# A minibinder against the exodeoxyribonuclease VII large subunit

The target is the large subunit of exodeoxyribonuclease VII from Campylobacterales, or possibly one domain of it.

Target sequence: MHVLSVSEINAQIKALLEATFLQVRVQGEVSNLTIHKVSGHTYFSLKDSQSVIRCVLFKGNANRLKFALKEGQEVVVFGGISVYVPRGDYQINCFEIEPKEIGSLTLALEQLKEKLRLKGYFDEANKLPKPHFPKRVAVITSQNSAAWADMQKIASKRWPMCELVCINTLMQGEGCVQSVVDSIAYADSFHDTKNAFDAIVVARGGGSMEDLYSFNDEKIADAL

Starting binder, 94 residues: RKRVSFPRPLKKKGAKPGVFTIRRPGAKDDPEDNLLFLMFEADLILAAAGVDDDDDEEEFDELAEQLFEAFLEAEAESEDGDVVWTVVVVVVDD

Structure prediction before any mutation:
């Protein structure tokens, strides 16, 4: 075959590119973000300092996003190259999108899992590899405490997919035991709802060691 | 619900004393998910105790691994079900 039509060469390019780039991970900054009103599909460009590539996120996958995609956001896109033959356009057909910090954390968690596996902490013979990250955690503490501020700082850096929700609670003084018990019950009230917590953290810092040991009241332990 | 007490207090110079209790779903779902929760909990407890990763990320990671291993050791004594960890952090004088 010595002479190809335009449609024939675009079809050959489609076949090559789609087979070669069936699944890719691409990091960049979201730009030109548009949601097409009729179809519900999301269109955007993914850029770095030197390059840009167009992306499409079809309505079904857009509805499955666990965060709001925003202009200027750094993300990692998982998808495959798709070629639109009539115009010779190519783009990433996105299957999943994660904030960049989650993507980096996913790699770090895989490395940590391998390290733990080598130390023998897993039953390596039979376990499924795709753990569910904690998404929503209740933190029972004083909202004005340094502990709360420090937890938010670390979680935002190392666990960006996790939402910490402070349940403002009296952590010392008269009535603190009942306040903590009430807060645990409140957190538990979200069980079996879309706002259920994956974990409850009760955090009290400061004060003397004698004050801290008295915080281990049996009523708090029973509520947990 | 099962309660697991941290058998050894974490001692760290400059850390704020504190008692931290975490309740989460038990390890029945997936052992890998359980290990990720343990590391998440270790990071949070260090943060709440005032240990910062801004100055020395490697030291933070070493302390978190120590807490993680202590959690894992303590979990070996627990039964299935929701797991409750209680951690006592103490200040160590110079």
């Amino acid at each position: 075959m010595h002479v190809l039509s335009v449609s024939e060469i675009n079809a050959q390019i489609k076949a090559l590119l789609e087979a070669t780039f069936l699944q890719v991970r691409v990091q960049g900054e979201v730009s030109n973000l548009t949601i097409h009103k009729v179809s519900g599909h999301t269109y955007f460009s993914l850029k770095d300092s030197q390059s840009v590539i167009r992306c499409v996120l079809f309505k079904g996958n857009a509805n499955r996003l666990k965060f709001a995609l925003k202009e200027g956001q750094e993300v990692v896109v998982f998808g495959g190259i798709s070629v639109y033959v009539p115009r010779g356009d190519y783009q990433i057909n996105c299957f999943e999108i994660e904030p960049k910090e989650i993507g980096s954390l996913t790699l770090a968690l895989e490395q940590l899992k391998e390290k733990l596996r080598l130390k023998g902490y897993f039953d390596e013979a039979n376990k499924l590899p795709k753990p569910h990250f904690p998404k929503r955690v209740a933190v029972i503490t004083s909202q004005n405490s340094a502990a709360w501020a420090d937890m938010q700082k670390i979680a935002s850096k190392r666990w960006p997919m996790c939402e910490l929700v402070c349940i403002n609670t009296l952590m010392q003084g008269e009535g603190c035991v009942q306040s903590v018990v009430d807060s645990i019950a409140y957190a538990d009230s979200f069980h079996d709802t879309k706002n259920a917590f994956d974990a409850i953290v009760v955090a009290r810092g400061g004060g003397s060691m004698e004050d801290l040991y008295s915080f281990n009241d049996e009523k708090i332990a029973d509520a947990l | 619900r099962k309660r697991v007490s941290f058998p050894r207090p974490l001692k760290k110079k400059g850390a704020k004393p504190g008692v931290f209790t975490i309740r989460r779903p038990g390890a029945k779902d997936d052992p890998e998910d359980n290990l990720l929760f343990l590391m998440f909990e270790a990071d949070l407890i260090l943060a709440a105790a005032g240990v910062d990763d801004d100055d020395d990320e490697e030291e933070f990671d070493e302390l978190a691994e120590q807490l993680f291993e202590a959690f894992l050791e303590a979990e070996a004594e627990s039964e299935d079900g929701d797991v409750v960890w209680t951690v006592v952090v103490v200040v160590v004088d110079d």

All structures and outcomes here are computed predictions, untested by experiment.

## The site

The binder's second strand pairs with the target's strand at I200–R204. Its first helix lies across a largely hydrophobic surface that includes target L109, L112, P134, M151 and W159. An acidic loop and the second helix face target K115, K119, K153, K157 and R158. Below, mutations are always in the binder, and residue numbers above 94 always belong to the target.

## The second helix, the paired strand and nearby loops

Once F68Y is introduced in trial 1, the binder is predicted to be neither tighter nor weaker. F68, in the second helix, rests against target L116, whereas the more polar tyrosine finds no lasting partner. The original contact may therefore be worth little, and the starting design remains the running best.

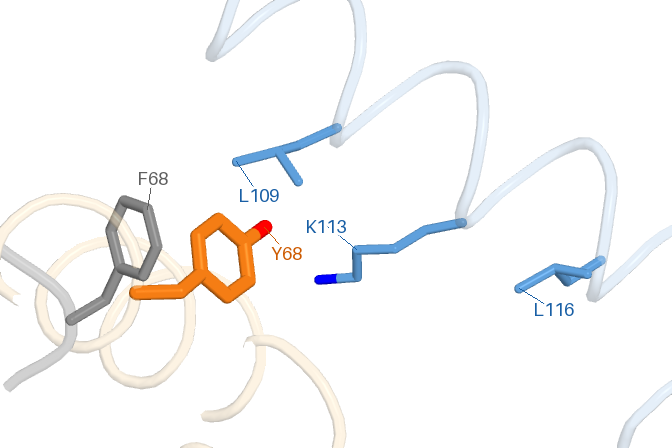
F68Y near target L109, K113 and L116, with the old side chain in gray, the new one in orange and target residues in blue. Here and below, any dashes link polar atoms that lie close in one sampled model; the description keeps to bonds found in a majority of the models.

In the F68V variant of trial 2, the predicted hold on the target is stronger. Valine meets target L112 instead of L116, and binder L35 gains contact with target L109, L112 and K113. The smaller side chain plausibly lets the helices settle together, outweighing losses such as the salt bridge from binder E65 to target K119. F68V is carried forward.

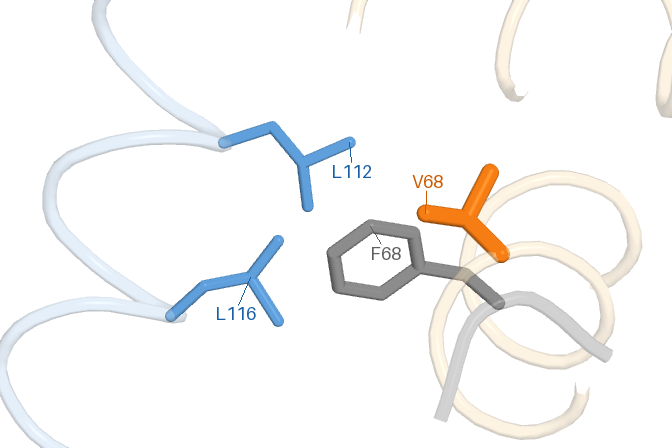
F68V beside target L112 and L116.

Introducing K16R/V19T in trial 3 is expected to raise binding. Loop residue K16 only grazes target A146, while arginine lies against it and forms a salt bridge with D150. In the strand, T19 keeps the backbone hydrogen bond to target R204 but gives up valine's contacts with L212 and F215. The new charge pair is a likely contributor, although neither mutation is tried alone. Both enter the running best.

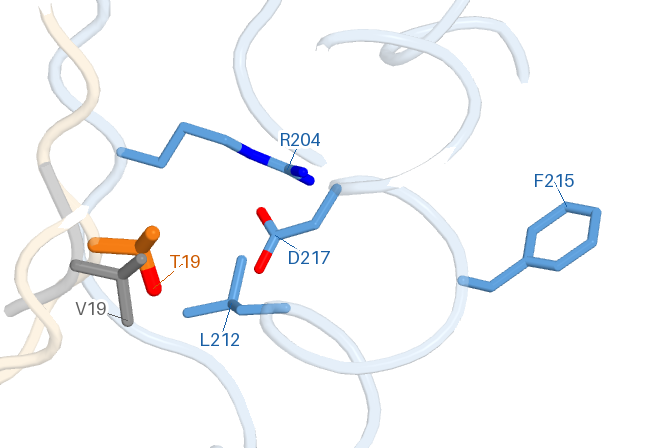
V19T with target R204, L212, F215 and D217.

The R1F/P17E variant of trial 4 is predicted to bind about as strongly as the running best. The terminal phenylalanine merely brushes target L224. Loop position 17 keeps its hydrogen bond to target G206, a backbone interaction that either residue can supply. Neither mutation is retained.

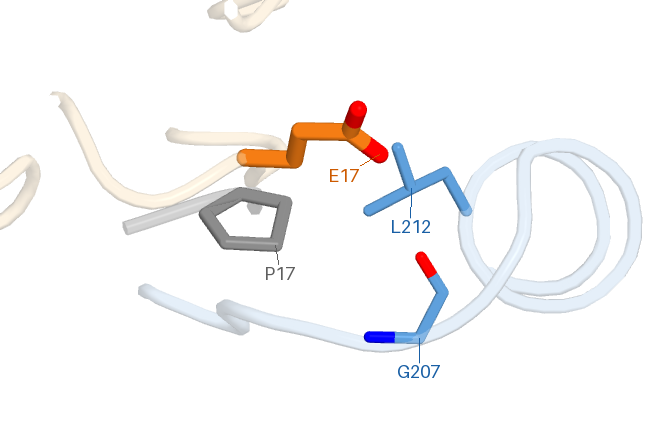
P17E near target G207 and L212.

For D30S, in trial 5, the computed effect on binding is essentially null. Neither aspartate nor serine at this loop position engages the target, so the running best stands.

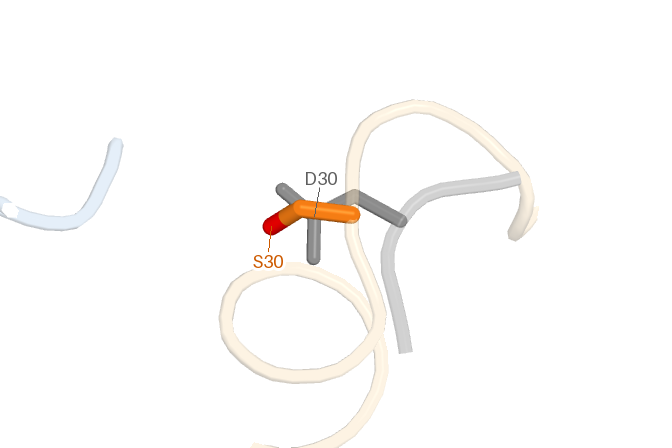
D30S, with no target residue close enough to be drawn.

## The first helix and its surroundings

With R16S/P25I/M39R/V51F in trial 6, the binder becomes weaker in the prediction. S16 loses the salt bridge to target D150. M39, in the first helix, nestles among target A108, L109, L112 and W159; arginine keeps only W159 and brings a positive charge close to target R158. Either change could outweigh the new contacts of I25 with target D198–I200, while loop position 51 stays clear of the target. The set is discarded.

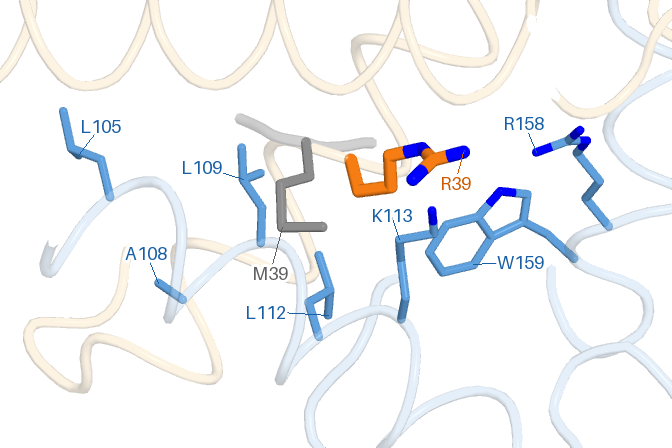
M39R among target A108, L109, L112, R158 and W159.

In trial 7, with R3A/G18A/L44A/A48E, the modelled hold is far weaker. A3 loses arginine's links to target A221 and D222, and strand position 18 remains marginal. In the first helix, A44 loses target L164 and scarcely reaches M151. E48 trades M151 for A147 and A203 and hydrogen-bonds to the backbone of R204 and G205. A cavity beside a partly buried charge would be costly, but the individual effects cannot be separated. None is kept.

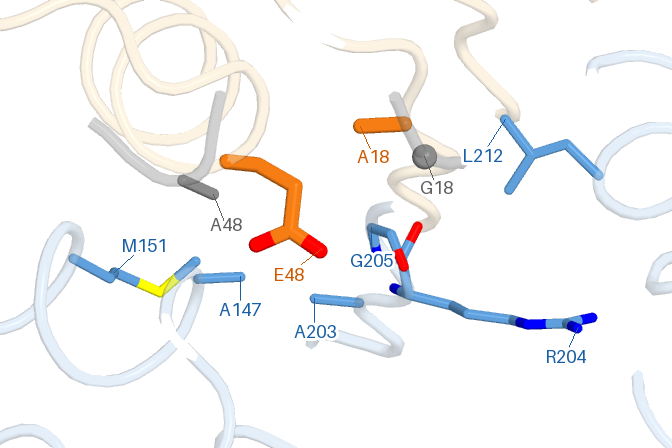
A48E and G18A near target A147, M151, A203, R204 and G205.

Introducing E41R/A47V in trial 8 is predicted to lower binding sharply. No reliable complex emerges, so the new contacts are unknown. In the running best, E41 has no persistent target partner, whereas A47 fits against target D150, M151 and I154. Branched valine may be too bulky for that spot, though E41R could also contribute. The pair is dropped.

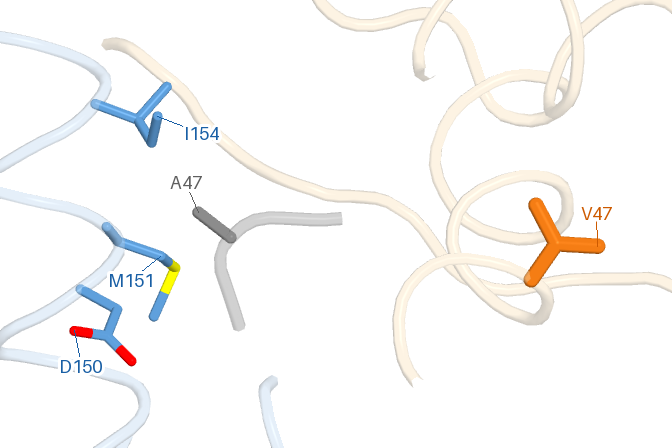
A47V laid onto the earlier design's pose, beside target D150, M151 and I154.

The L35P variant of trial 9 is expected to bind far less strongly than the running best, and it too cannot be placed on the target with confidence. L35 touches target L109, K113 and F122. Proline shortens that hydrophobic side chain and lacks the amide hydrogen used in helical bonding, so it probably disturbs the first helix as well. Leucine stays.

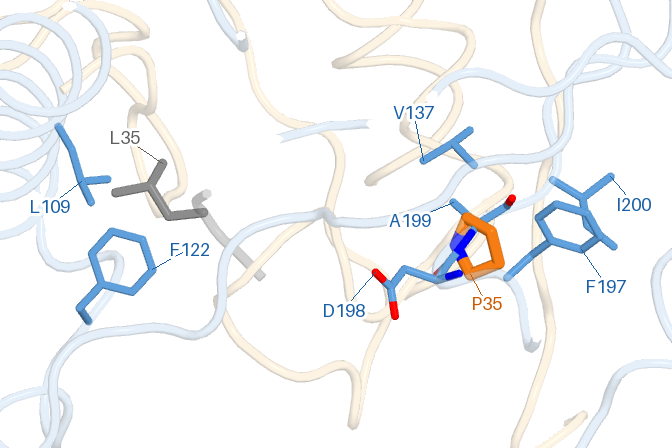
L35P laid onto the earlier design's pose, with target residues including L109, F122 and V137.

For D33A/E65K, in trial 10, the predicted effect is close to null. A33 loses the hydrogen bond to the backbone of target H132. K65 gives up target L112 and the salt bridge to K115, lying instead against T106 and near the like charge of the target's own R25. Binder E69 and L72 find new partners in target I102 and L105, a rearrangement that may offset the losses. The running best is unchanged.

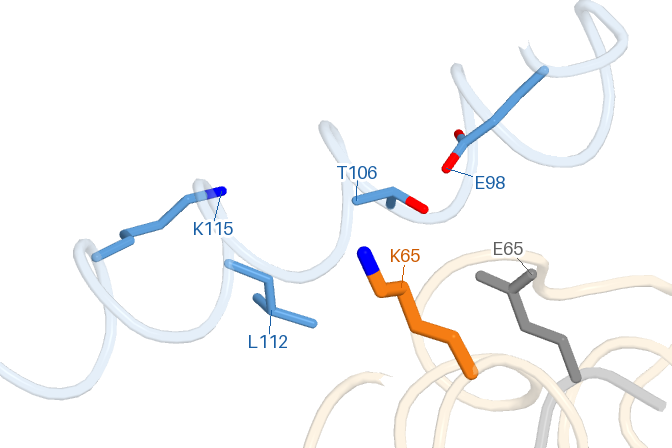
E65K with target E98, T106, L112 and K115.

Once P25R/D29L/F37W/D54E is introduced in trial 11, the binder is predicted to become tighter. Where loop residue P25 only skims target D198, arginine forms a salt bridge and a backbone hydrogen bond with it, and also bonds to the backbone of F197. In the first helix, W37 keeps phenylalanine's contacts with target P134 and D198 and extends to A199. L29 makes no lasting contact, and E54 keeps the salt bridge to target K153 but loses K157. Positions 25 and 37 offer the most plausible explanation, though neither is isolated. All four mutations join the running best.

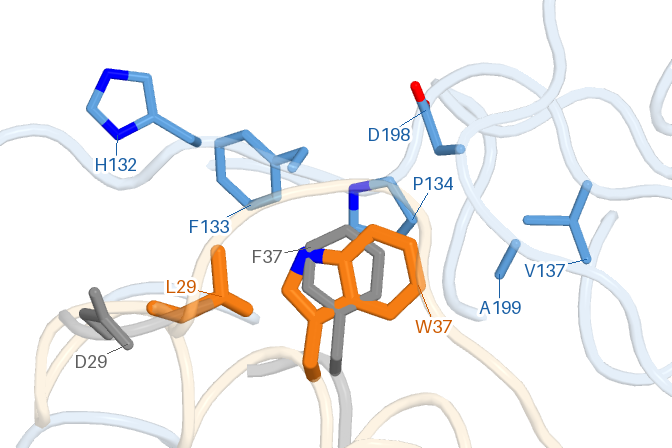
F37W and D29L, with target residues including H132, P134, D198 and A199.

## The paired strand, the helix face and the amino-terminal loop

In the R23D variant of trial 12, the computed hold is about the same. This strand position loses its salt bridge to target D188 but keeps the backbone bond to I200 and the contact with L224. Binder R25 now pairs with D188, which may explain why the charge reversal is tolerated. It is not adopted.

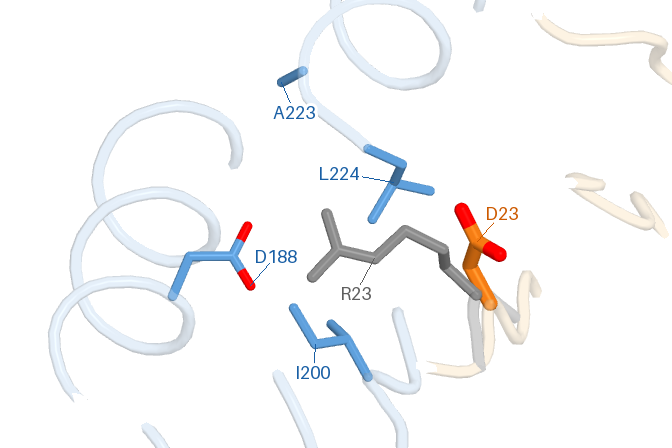
R23D beside target D188, I200, A223 and L224.

Introducing S5T in trial 13 is expected to leave binding intact. Neither small hydroxyl side chain holds a contact with the target from this loop, and serine stays.

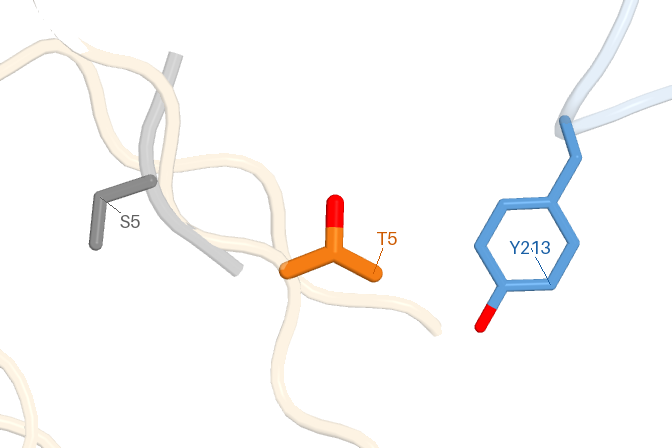
S5T near target Y213, with the old binder laid onto the new pose.

The F6I/F20A/W37F/E57M variant of trial 14 is predicted to bind less strongly than the running best. Position 6 is out of contact before and after. In the strand, F20 lies against target A203, which alanine hardly reaches. F37 loses target A199, and M57, in the second helix, cannot keep glutamate's salt bridge to R158. These losses may add up despite new contacts from binder K2 and E32. The variant is set aside.

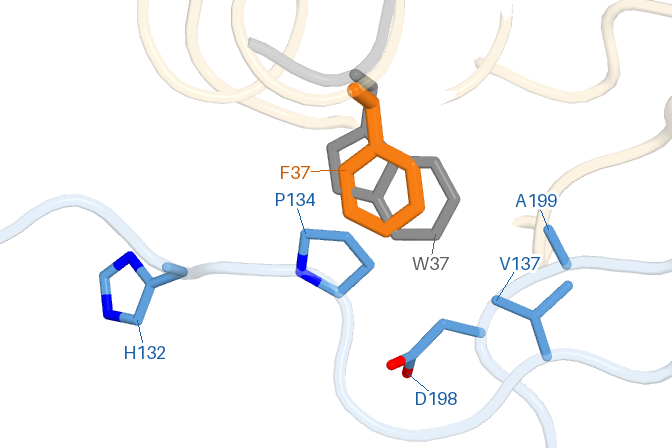
W37F with target H132, P134, V137, D198 and A199.

For D33G/A47V, in trial 15, the predicted effect is strongly unfavorable, and no dependable binding arrangement is found. Glycine removes the side chain that engages target H132 and may loosen the first helix. However, alanine was tolerated at position 33 in trial 10, and A47V also appeared in trial 8. Crowding at position 47 is thus the likelier cause, although it is never tested alone. Neither mutation is kept.

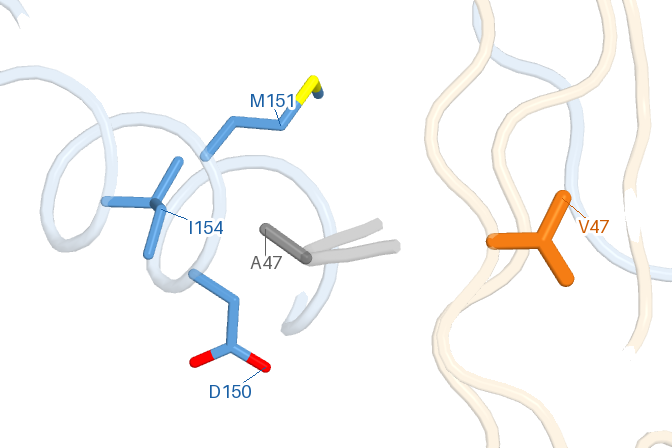
A47V laid onto the earlier design's pose, next to target D150, M151 and I154.

With F6Y/F20R/M39R/L72F in trial 16, the modelled binder becomes much weaker. Y6 stays out of contact, and F72 touches target L116 and Y121 just as leucine does. R20 has only glancing contact with the target strand. R39 loses target A108 and L112 and again approaches R158, whose salt bridge with binder D43 disappears. Charge at these hydrophobic positions is the probable cost, and the running best stands.

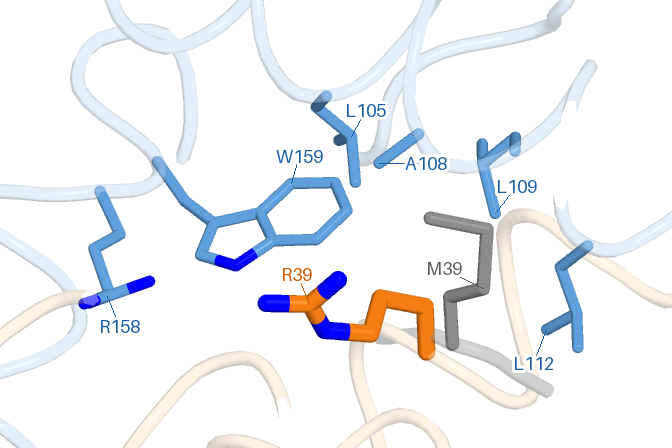
M39R with target L105, A108, L109, L112, R158 and W159.

In the R8L variant of trial 17, the predicted hold is essentially unchanged. Neither side chain at this loop position engages the target, and small contact shifts elsewhere have no evident net effect. The mutation is not retained.

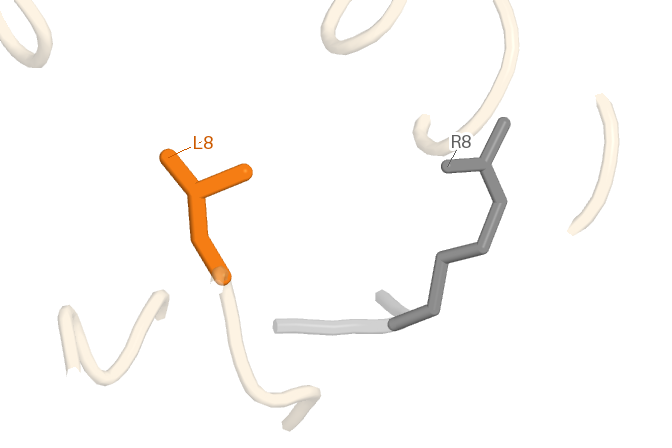
R8L, with the old binder laid onto the new pose and no target residue close enough to be drawn.

## The whole interface

The best design is that of trial 11, carrying K16R/V19T/P25R/D29L/F37W/D54E/F68V. It is predicted to bind far better than the starting design, and its interface is modelled with confidence.

Final sequence: RKRVSFPRPLKKKGARPGTFTIRRRGAKLDPEDNLLWLMFEADLILAAAGVDDEDDEEEFDELAEQLVEAFLEAEAESEDGDVVWTVVVVVVDD

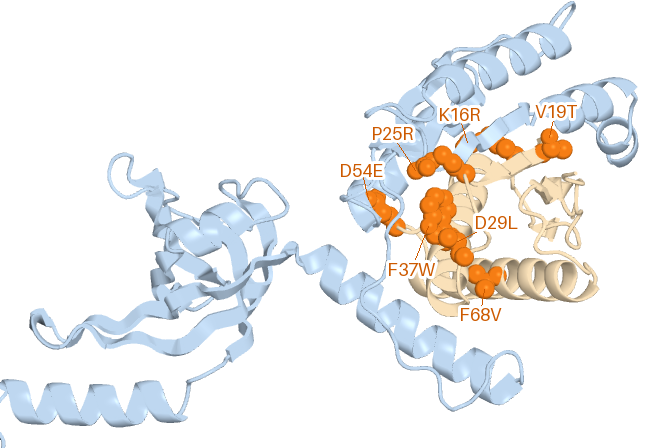
The final complex, with the target in pale blue, the binder in pale orange and side chains that differ from the start as orange spheres.

The predictions favor a binder whose strand pairs with target I200–R204 through backbone bonds at positions 19, 21 and 23, with a large hydrophobic residue at 20. Along the first helix they favor hydrophobic L35, L36, M39, F40 and L44, an aromatic residue at 37, and alanine at 47 and 48. In the second helix, compact valine is preferred to an aromatic ring at 68.

Around this core, the favored designs match the target's charges. Arginines at binder positions 16 and 25 meet target D150 and D198, while acidic residues at 43, 53, 54, 57 and 61 face the patch formed by K153, K157 and R158. Positions 5, 8 and 30 appear tolerant, as does the side chain at 23.

The clearest thing to avoid is proline at 35. Evidence from combined mutations also argues against extra bulk at 47, arginine at 20 or 39, glutamate at 48, and trimming F20 or L44 to alanine.